# Exploring a minibinder's interface with an antitoxin domain

The target was an antitoxin Xre/MbcA/ParS toxin-binding domain-containing protein from Pinirhizobacter, possibly just one domain of it: MPRIAASFESISREIERTSALRDAALLAGFEALEQRNVSLAQMVLMVFGDRRRAAQWMSQPQRALDGRTAWQALMDGDEEELWDALEQRQGGAELASRLRVEG

The starting design was an 81-residue minibinder: SGTATLTQRFRFEADGEYDAEERRALILAALRRALREADREMAERGLVFGILSVSPEMYYDEDEETNVVEVTLVLRVRPRR

Predicted starting complex, target first:
């Protein structure tokens, strides 16, 4: 068999294949979130506007989560930190404090 | 069947002037509060729910002389097993 470094075409195809498998897993994970916590899933969708980007964000390490992914934060029981991180991306707590319940 | 559709509306006020990015941030903050309240209410009623639609909007209410952020949730609900 040729050495893997001797075929850039083979390397490129393997990277594309594994990337496609990863993308499918990310979307399947997001579907599971929708089934288990529809409100949180909806918030992530609204922040990113796109299911693919929402699913990708869930698996990226976040500074706001102490270097954890959103999945890791959920496994740790830190859902509220995830809600905070999502809101902070949009200019956060100062603007949120200006909302008043009508009444 | 055992399922039903429930519409919930949440209204918030936000005095001031806001650019487009600030308006989006206010809408997302209102959305968080609406979704969390829906979670609480459905749990309190013993209901499991899905979301059929989310319709946030922001407008100026001339009668109240304030900006309003309004979130409308259309839910599909069923009793918890």
């Amino acid at each position: 068999m040729p050495r893997i470094a001797a075929s850039f075409e083979s390397i490129s195809r393997e990277i594309e294949r594994t990337s496609a498998l990863r993308d499918a897993a990310l979307l399947a994970g997001f579907e599971a979130l929708e089934q288990r916590n529809v409100s949180l899933a909806q918030m992530v969708l609204m922040v990113f506007g796109d299911r693919r980007r929402a699913a990708q964000w869930m698996s990226q390490p976040q500074r706001a989560l102490d270097g954890r992914t959103a999945w890791q934060a959920l496994m740790d029981g830190d859902e509220e930190e995830l809600w905070d991180a999502l809101e902070q991306r949009q200019g956060g707590a100062e603007l949120a404090s200006r909302l008043r319940v009508e009444g | 069947s055992g399922t039903a559709t429930l519409t919930q509306r949440f209204r918030f006020e936000a005095d001031g002037e806001y650019d487009a990015e600030e308006r989006r941030a206010l809408i997302l903050a209102a959305l968080r509060r609406a979704l969390r309240e829906a979670d609480r209410e459905m749990a309190e009623r013993g209901l499991v729910f899905g979301i059929l639609s989310v319709s946030p909007e922001m407008y100026y209410d001339e009668d109240e002389e304030t900006n309003v952020v309004e979130v409308t949730l259309v839910l599909r609900v069923r009793p918890r097993r």

The target's site included a helical stretch from Val38 to Val47, an acidic patch around Trp83, and a tail running from Leu95 to Gly103. The binder laid its first helix across this site, with its first strand along the tail and its second beside Val38 and Gln42.

Every structure and binding outcome here was computed, not measured. Each mutant was compared with the parent sequence, meaning the best design up to that point.

## 1. Arg32→Tyr

Binder Arg32 lay against target Met43 and Trp83 and formed salt bridges with Glu80, Asp84 and Glu87. Grafting tyrosine here loosened the predicted grip. The ring kept the packing but lost the salt bridges, suggesting that this acidic patch needed a positive partner.

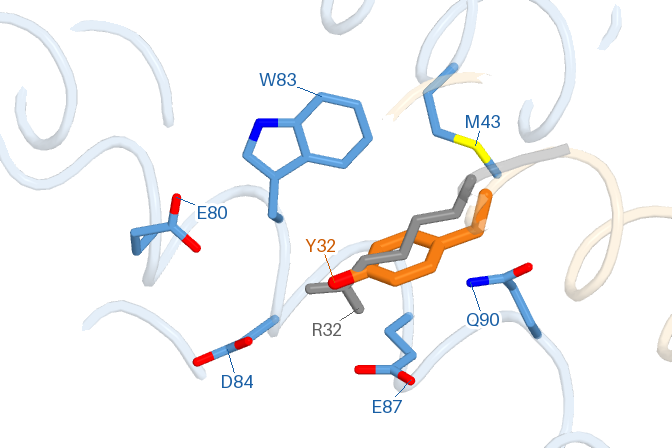
Arg32→Tyr near target Glu80, Trp83, Asp84 and Glu87, with the old side chain gray, the new one orange and target residues blue. Dashes in these pictures mark polar contacts in a single prediction; the description keeps to bonds found in a majority of the models.

## 2. Glu13→Pro and Phe49→Ile

Binder Glu13 made a backbone hydrogen bond with target Arg100, while binder Phe49 touched target Val38. The predicted effect on binding was neutral, so the parent stayed. Proline, lacking an amide hydrogen, lost that bond and touched target Arg98. A new backbone bond between binder Arg9 and target Glu102 may have compensated. Isoleucine still reached Val38.

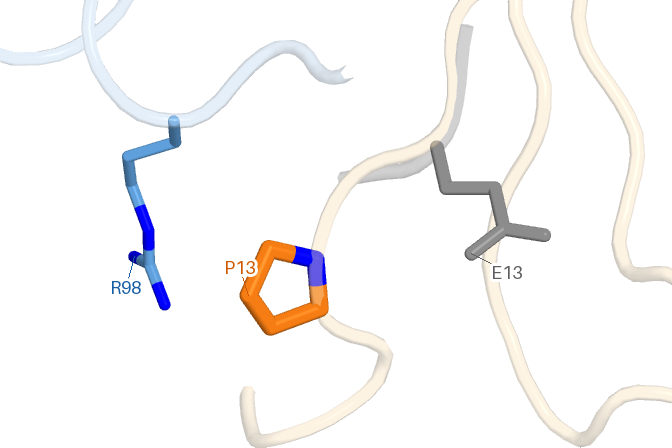
Glu13→Pro near target Arg98, with the old binder laid onto the new pose.

## 3. Glu64→Lys

Binder Glu64, in a loop, sat near the like charge of target Glu102. This mutant looked like an improvement in the prediction and became the parent sequence. Lysine formed a salt bridge with Glu102, probably helping by turning repulsion into attraction. Binder Asp15 also gained a salt bridge with target Arg100.

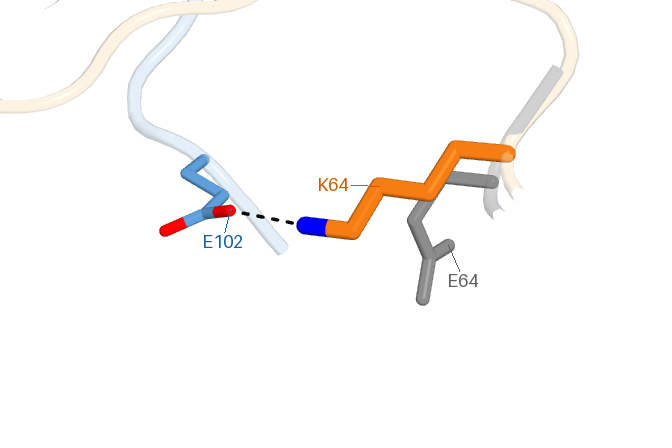
Glu64→Lys beside target Glu102.

## 4. Arg24→Asn and Val54→Phe

Binder Arg24 hydrogen-bonded to target Gln90 and the backbone of Met46 and Val47; binder Val54 touched target Gln42. The pair was predicted to lower affinity sharply. Phenylalanine added contact with Met46, but the short asparagine made no lasting contact. Losing arginine's reach was a plausible cause, though neither replacement was tested alone.

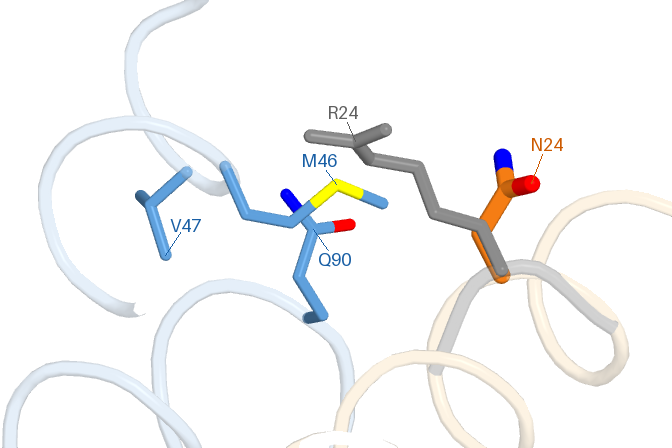
Arg24→Asn near target Met46, Val47 and Gln90.

## 5. Phe49→Val

Binder Phe49, on the second strand, rested on target Val38. Valine here greatly loosened the modelled grip. It scarcely reached Val38, whereas the isoleucine of mutant 2 had kept contact, so this position probably needed a side chain long enough to span the gap.

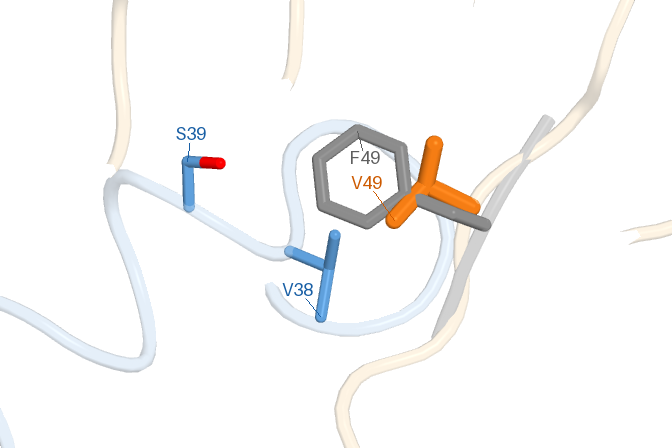
Phe49→Val near target Val38 and Ser39.

## 6. Leu26→Met and Asp39→Tyr

Binder Leu26 nestled against target Leu95 and Leu99, and binder Asp39 hydrogen-bonded to target Ser39. The effect on predicted binding was a large reduction. Methionine kept both leucine contacts, while tyrosine only grazed target Arg36 and Ser39. The lost hydrogen bond may have mattered, but the replacements were not separated.

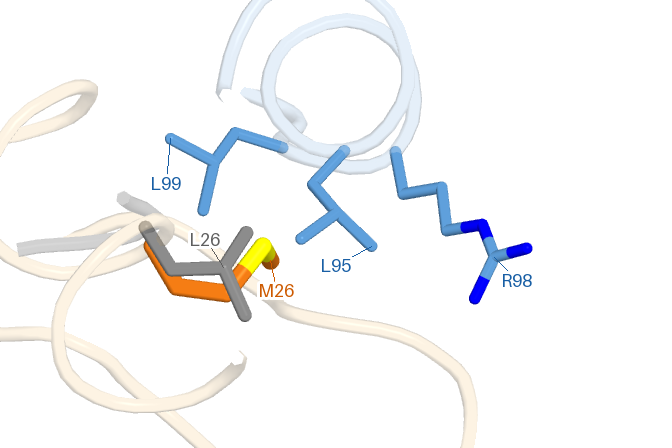
Leu26→Met near target Leu95, Arg98 and Leu99.

## 7. Leu28→Phe and Phe49→Tyr

Binder Leu28, in the first helix, touched target Met43, Val47 and Gln90; binder Phe49 touched target Val38. In the model this mutant looked like a step forward, and both replacements joined Lys64 in the parent sequence. Phe28 kept leucine's partners and added target Met46, while Tyr49 stayed on Val38. Fuller coverage of the methionine-rich surface was a plausible explanation, although this pair alone could not assign credit.

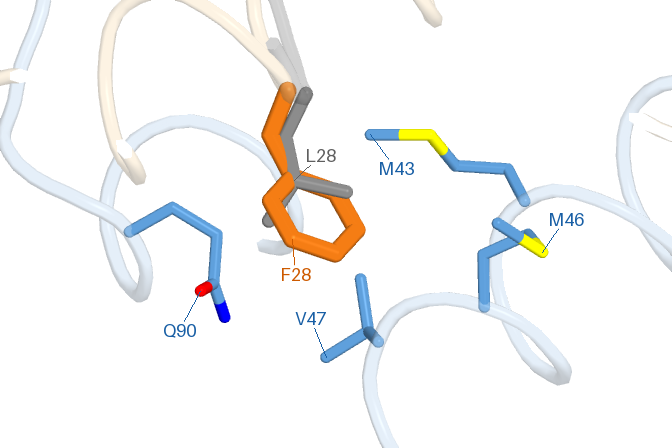
Leu28→Phe among target Met43, Met46, Val47 and Gln90.

## 8. Phe12→Tyr and Glu13→Leu

Binder Phe12 lay along target Leu99, Arg100 and Val101, and binder Glu13 now held Arg100 by both a backbone bond and a salt bridge. The mutant was predicted to preserve affinity and was not adopted. Tyrosine kept Leu99 and Val101, and leucine kept the backbone bond. Losing the salt bridge may have been offset by removing a negative charge near target Glu102.

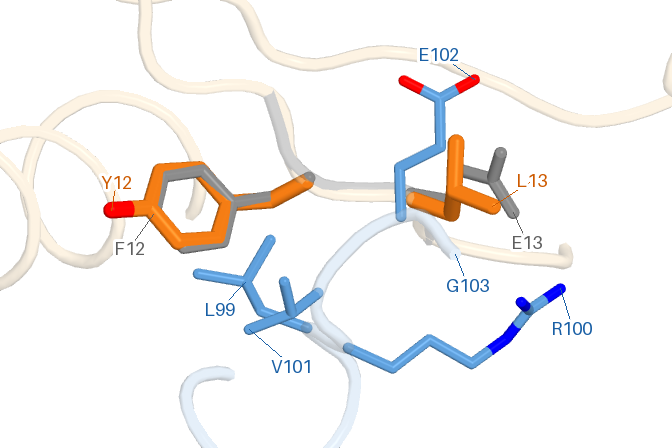
Phe12→Tyr and Glu13→Leu along target Leu99 to Gly103.

## 9. Glu13→Leu and Phe28→Leu

Binder Glu13 paired with target Arg100, and binder Phe28 covered target Met43, Met46, Val47 and Gln90. Grafting both leucines onto the parent weakened its predicted hold. Leu13 behaved as in mutant 8, but Leu28 lost both methionines, making it the likelier cause.

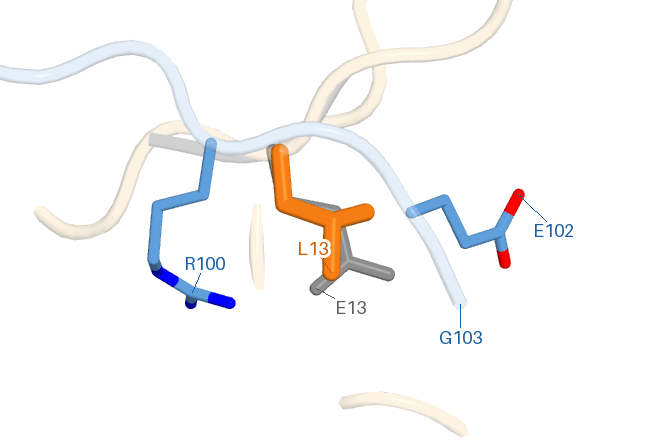
Glu13→Leu near target Arg100, Glu102 and Gly103.

## 10. Arg33→Met

Binder Arg33 hydrogen-bonded to the backbone of target Ala96 and Leu99 and leaned on Leu99. The computed effect on binding was neutral, and arginine stayed. Methionine gave up the hydrogen bonds but kept the packing, suggesting that arginine's nonpolar stem could do much of the work.

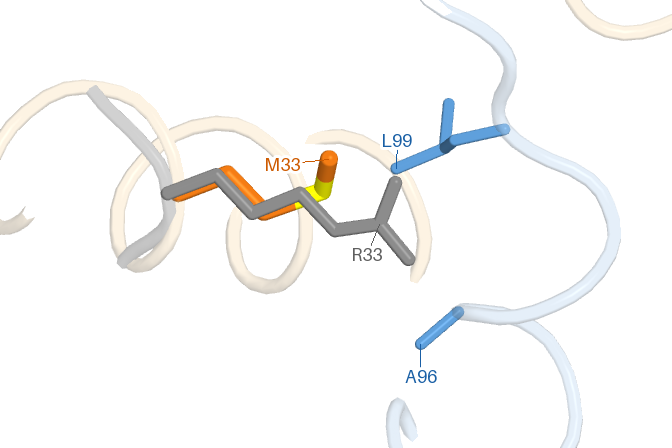
Arg33→Met near target Ala96 and Leu99.

## 11. Ala29→Met and Leu31→Met

Binder Ala29 faced target Ala96, and binder Leu31 touched target Met43 and Met46. This mutant looked like a big step backward in the prediction. Met29 additionally reached target Glu87, Ala93 and Leu95, but Met31 lost Met43, and binder Phe28 lost Met46. Extra bulk may have displaced the helix; new contacts did not guarantee a better fit.

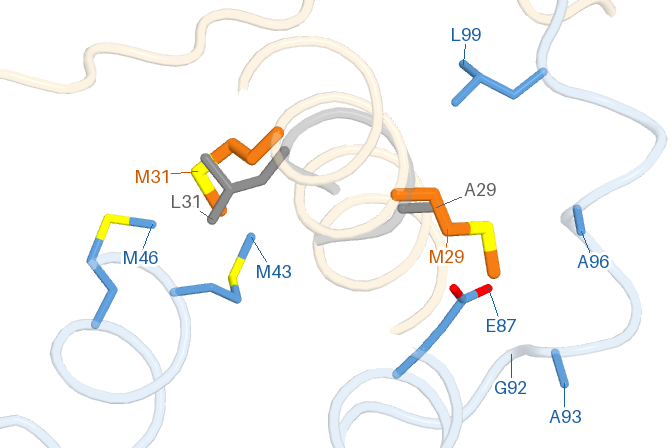
Ala29→Met and Leu31→Met near target Met43, Met46, Glu87 and Ala96.

## 12. Glu22→Gln and Phe28→Leu

Binder Glu22 touched target Leu95, while binder Phe28 spanned target Met43, Met46, Val47 and Gln90. The pair was predicted to lower affinity. Glutamine kept Leu95, but leucine again lost both methionines, and binder Arg24 lost its bond to Gln90. The replacement shared with mutant 9 pointed toward position 28.

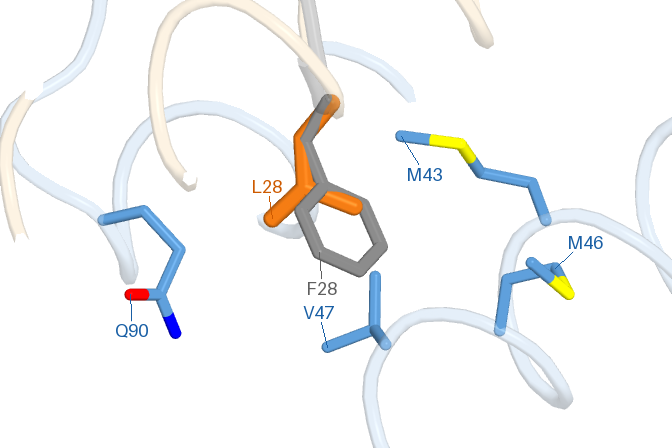
Phe28→Leu near target Met43, Met46, Val47 and Gln90.

## 13. Phe28→Leu

Here only binder Phe28 changed, at its seat on target Met43, Met46, Val47 and Gln90. Restoring leucine loosened the predicted grip. It retained Met43 this time but again missed Met46. With binder Tyr49 still present, this isolated the value of Phe28, which probably came from the ring's broader reach.

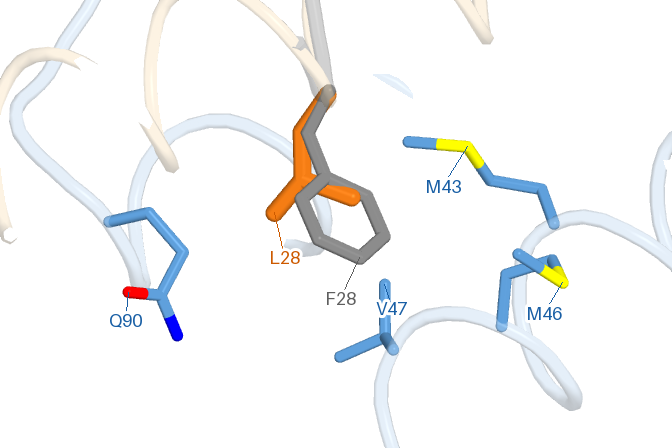
Phe28→Leu on its own, with target Met43, Met46, Val47 and Gln90.

## 14. Arg36→Lys

Binder Arg36 formed a salt bridge with target Glu80 and lay against Trp83. The effect of lysine on computed binding was a large reduction. Both contacts survived, so they did not explain the drop. Elsewhere, binder Phe28 lost target Met46 and binder Leu31 lost target Met43, hinting that arginine's flat guanidinium group helped seat the helix.

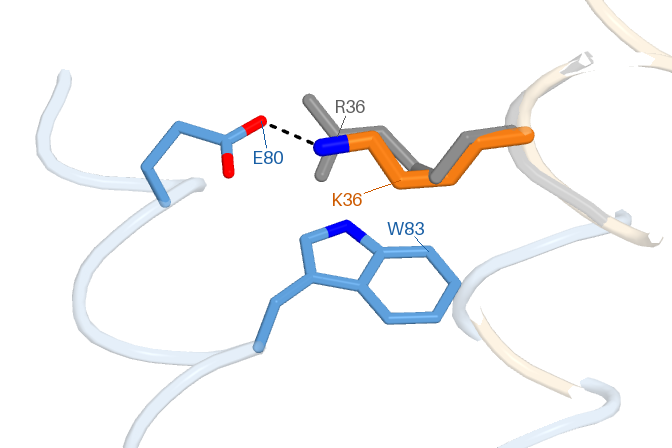
Arg36→Lys beside target Glu80 and Trp83.

## 15. Asp15→Glu and Tyr49→Phe

Binder Asp15 formed a salt bridge with target Arg100, and binder Tyr49 touched target Val38. In the model this mutant looked like a wash, leaving the parent in place. Glu15 found no stable partner, while phenylalanine kept Val38. Neither that salt bridge nor the tyrosine hydroxyl seemed essential, although opposing effects could have cancelled.

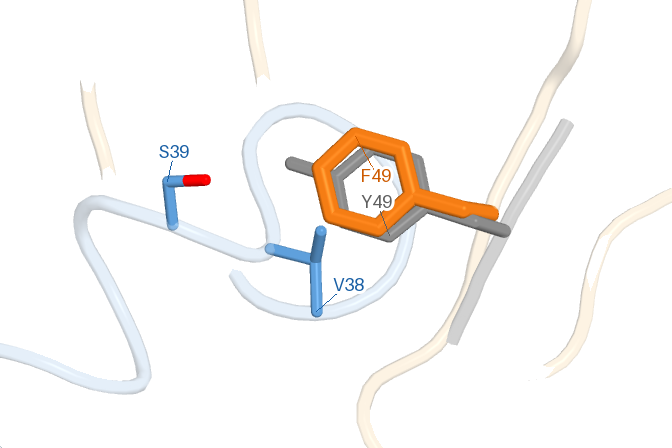
Tyr49→Phe near target Val38 and Ser39.

## 16. Glu22→Leu and Pro56→Arg

Binder Glu22 touched target Leu95, and binder Pro56 touched target Met46. The mutant was predicted to have much lower affinity. Both new residues kept those partners, leaving no clear local explanation. Binder Tyr18 lost Leu95 and binder Arg24 lost its bond to target Gln90, so the fit may have shifted more widely.

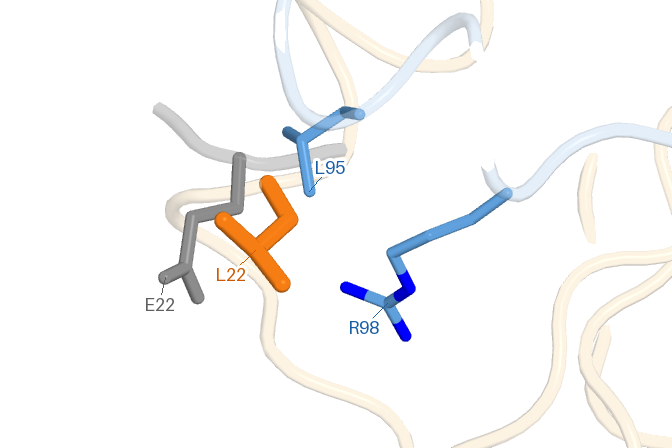
Glu22→Leu near target Leu95 and Arg98.

## 17. Phe12→Tyr and Glu22→Ile

Binder Phe12 lined target Leu99, Arg100 and Val101, while binder Glu22 met target Leu95. Grafting in the pair greatly weakened the predicted hold. Both positions kept their contacts, which left the cause uncertain. Tyr12 had been tolerated in mutant 8, so suspicion fell on a branched, nonpolar residue at position 22, as in mutant 16.

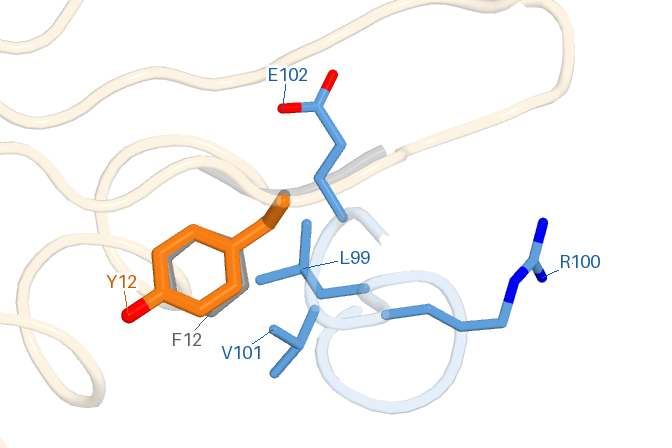
Phe12→Tyr along target Leu99, Arg100, Val101 and Glu102.

## 18. Glu13→Leu

Binder Glu13 bonded to target Arg100 through both backbone and side chain, and sat close to Glu102. The predicted effect of leucine alone was neutral, and glutamate stayed. The backbone bond and packing persisted without the salt bridge, suggesting that this strand did not depend on the charge at position 13.

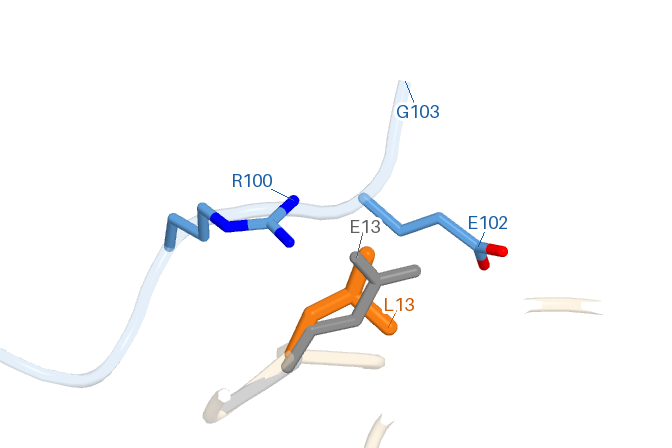
Glu13→Leu on its own, with target Arg100, Glu102 and Gly103.

## 19. Tyr18→Leu and Ile51→Val

Binder Tyr18 rested on target Leu95 and Arg98, and binder Ile51 on target Val38 and Gln42. This mutant looked like a step backward in the prediction. Leucine merely brushed Arg98, and valine lost Val38. Both smaller side chains gave up packing, and either could have been responsible.

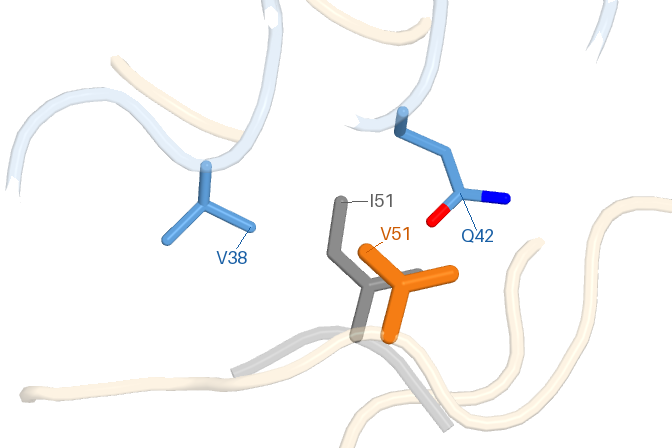
Ile51→Val near target Val38 and Gln42.

## What the predictions favored

The best design was mutant 7, which carried Leu28→Phe, Phe49→Tyr and Glu64→Lys. It had a confidently modelled interface and was predicted to bind better than the starting design.

Its sequence was: SGTATLTQRFRFEADGEYDAEERRALIFAALRRALREADREMAERGLVYGILSVSPEMYYDEDKETNVVEVTLVLRVRPRR

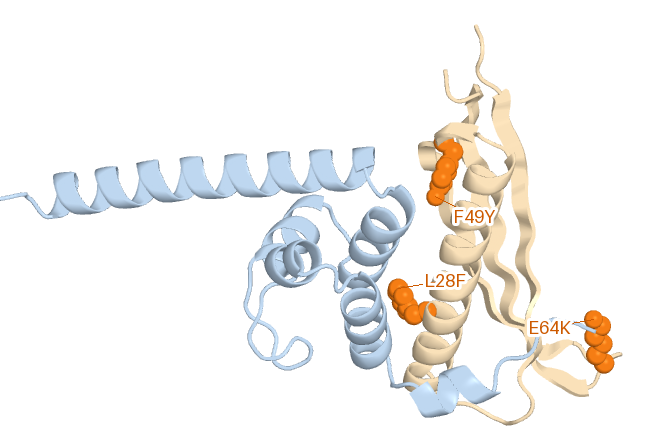
The final complex, with the target pale blue, the binder pale orange and side chains that differ from the start as orange spheres.

The predictions favored a binder helix that covered the target's nonpolar surface and complemented its acidic patch. That meant phenylalanine at binder position 28, over target Met43, Met46 and Val47, and arginines at binder positions 32 and 36, facing target Trp83 and its acidic neighbors. Binder position 49 needed enough length to reach target Val38, as phenylalanine, tyrosine or isoleucine had. Along the target's tail, the models favored backbone pairing with the binder's first strand and a positive residue at binder position 64 opposite target Glu102. Binder positions 13 and 33 tolerated leucine and methionine, respectively.

The clearest things to avoid in the binder, by these predictions, were leucine at 28, tyrosine at 32, lysine at 36 and valine at 49. Evidence from paired replacements was less certain, but it argued for keeping Tyr18, Arg24, Ala29, Leu31, Asp39 and Ile51, and against leucine or isoleucine at position 22.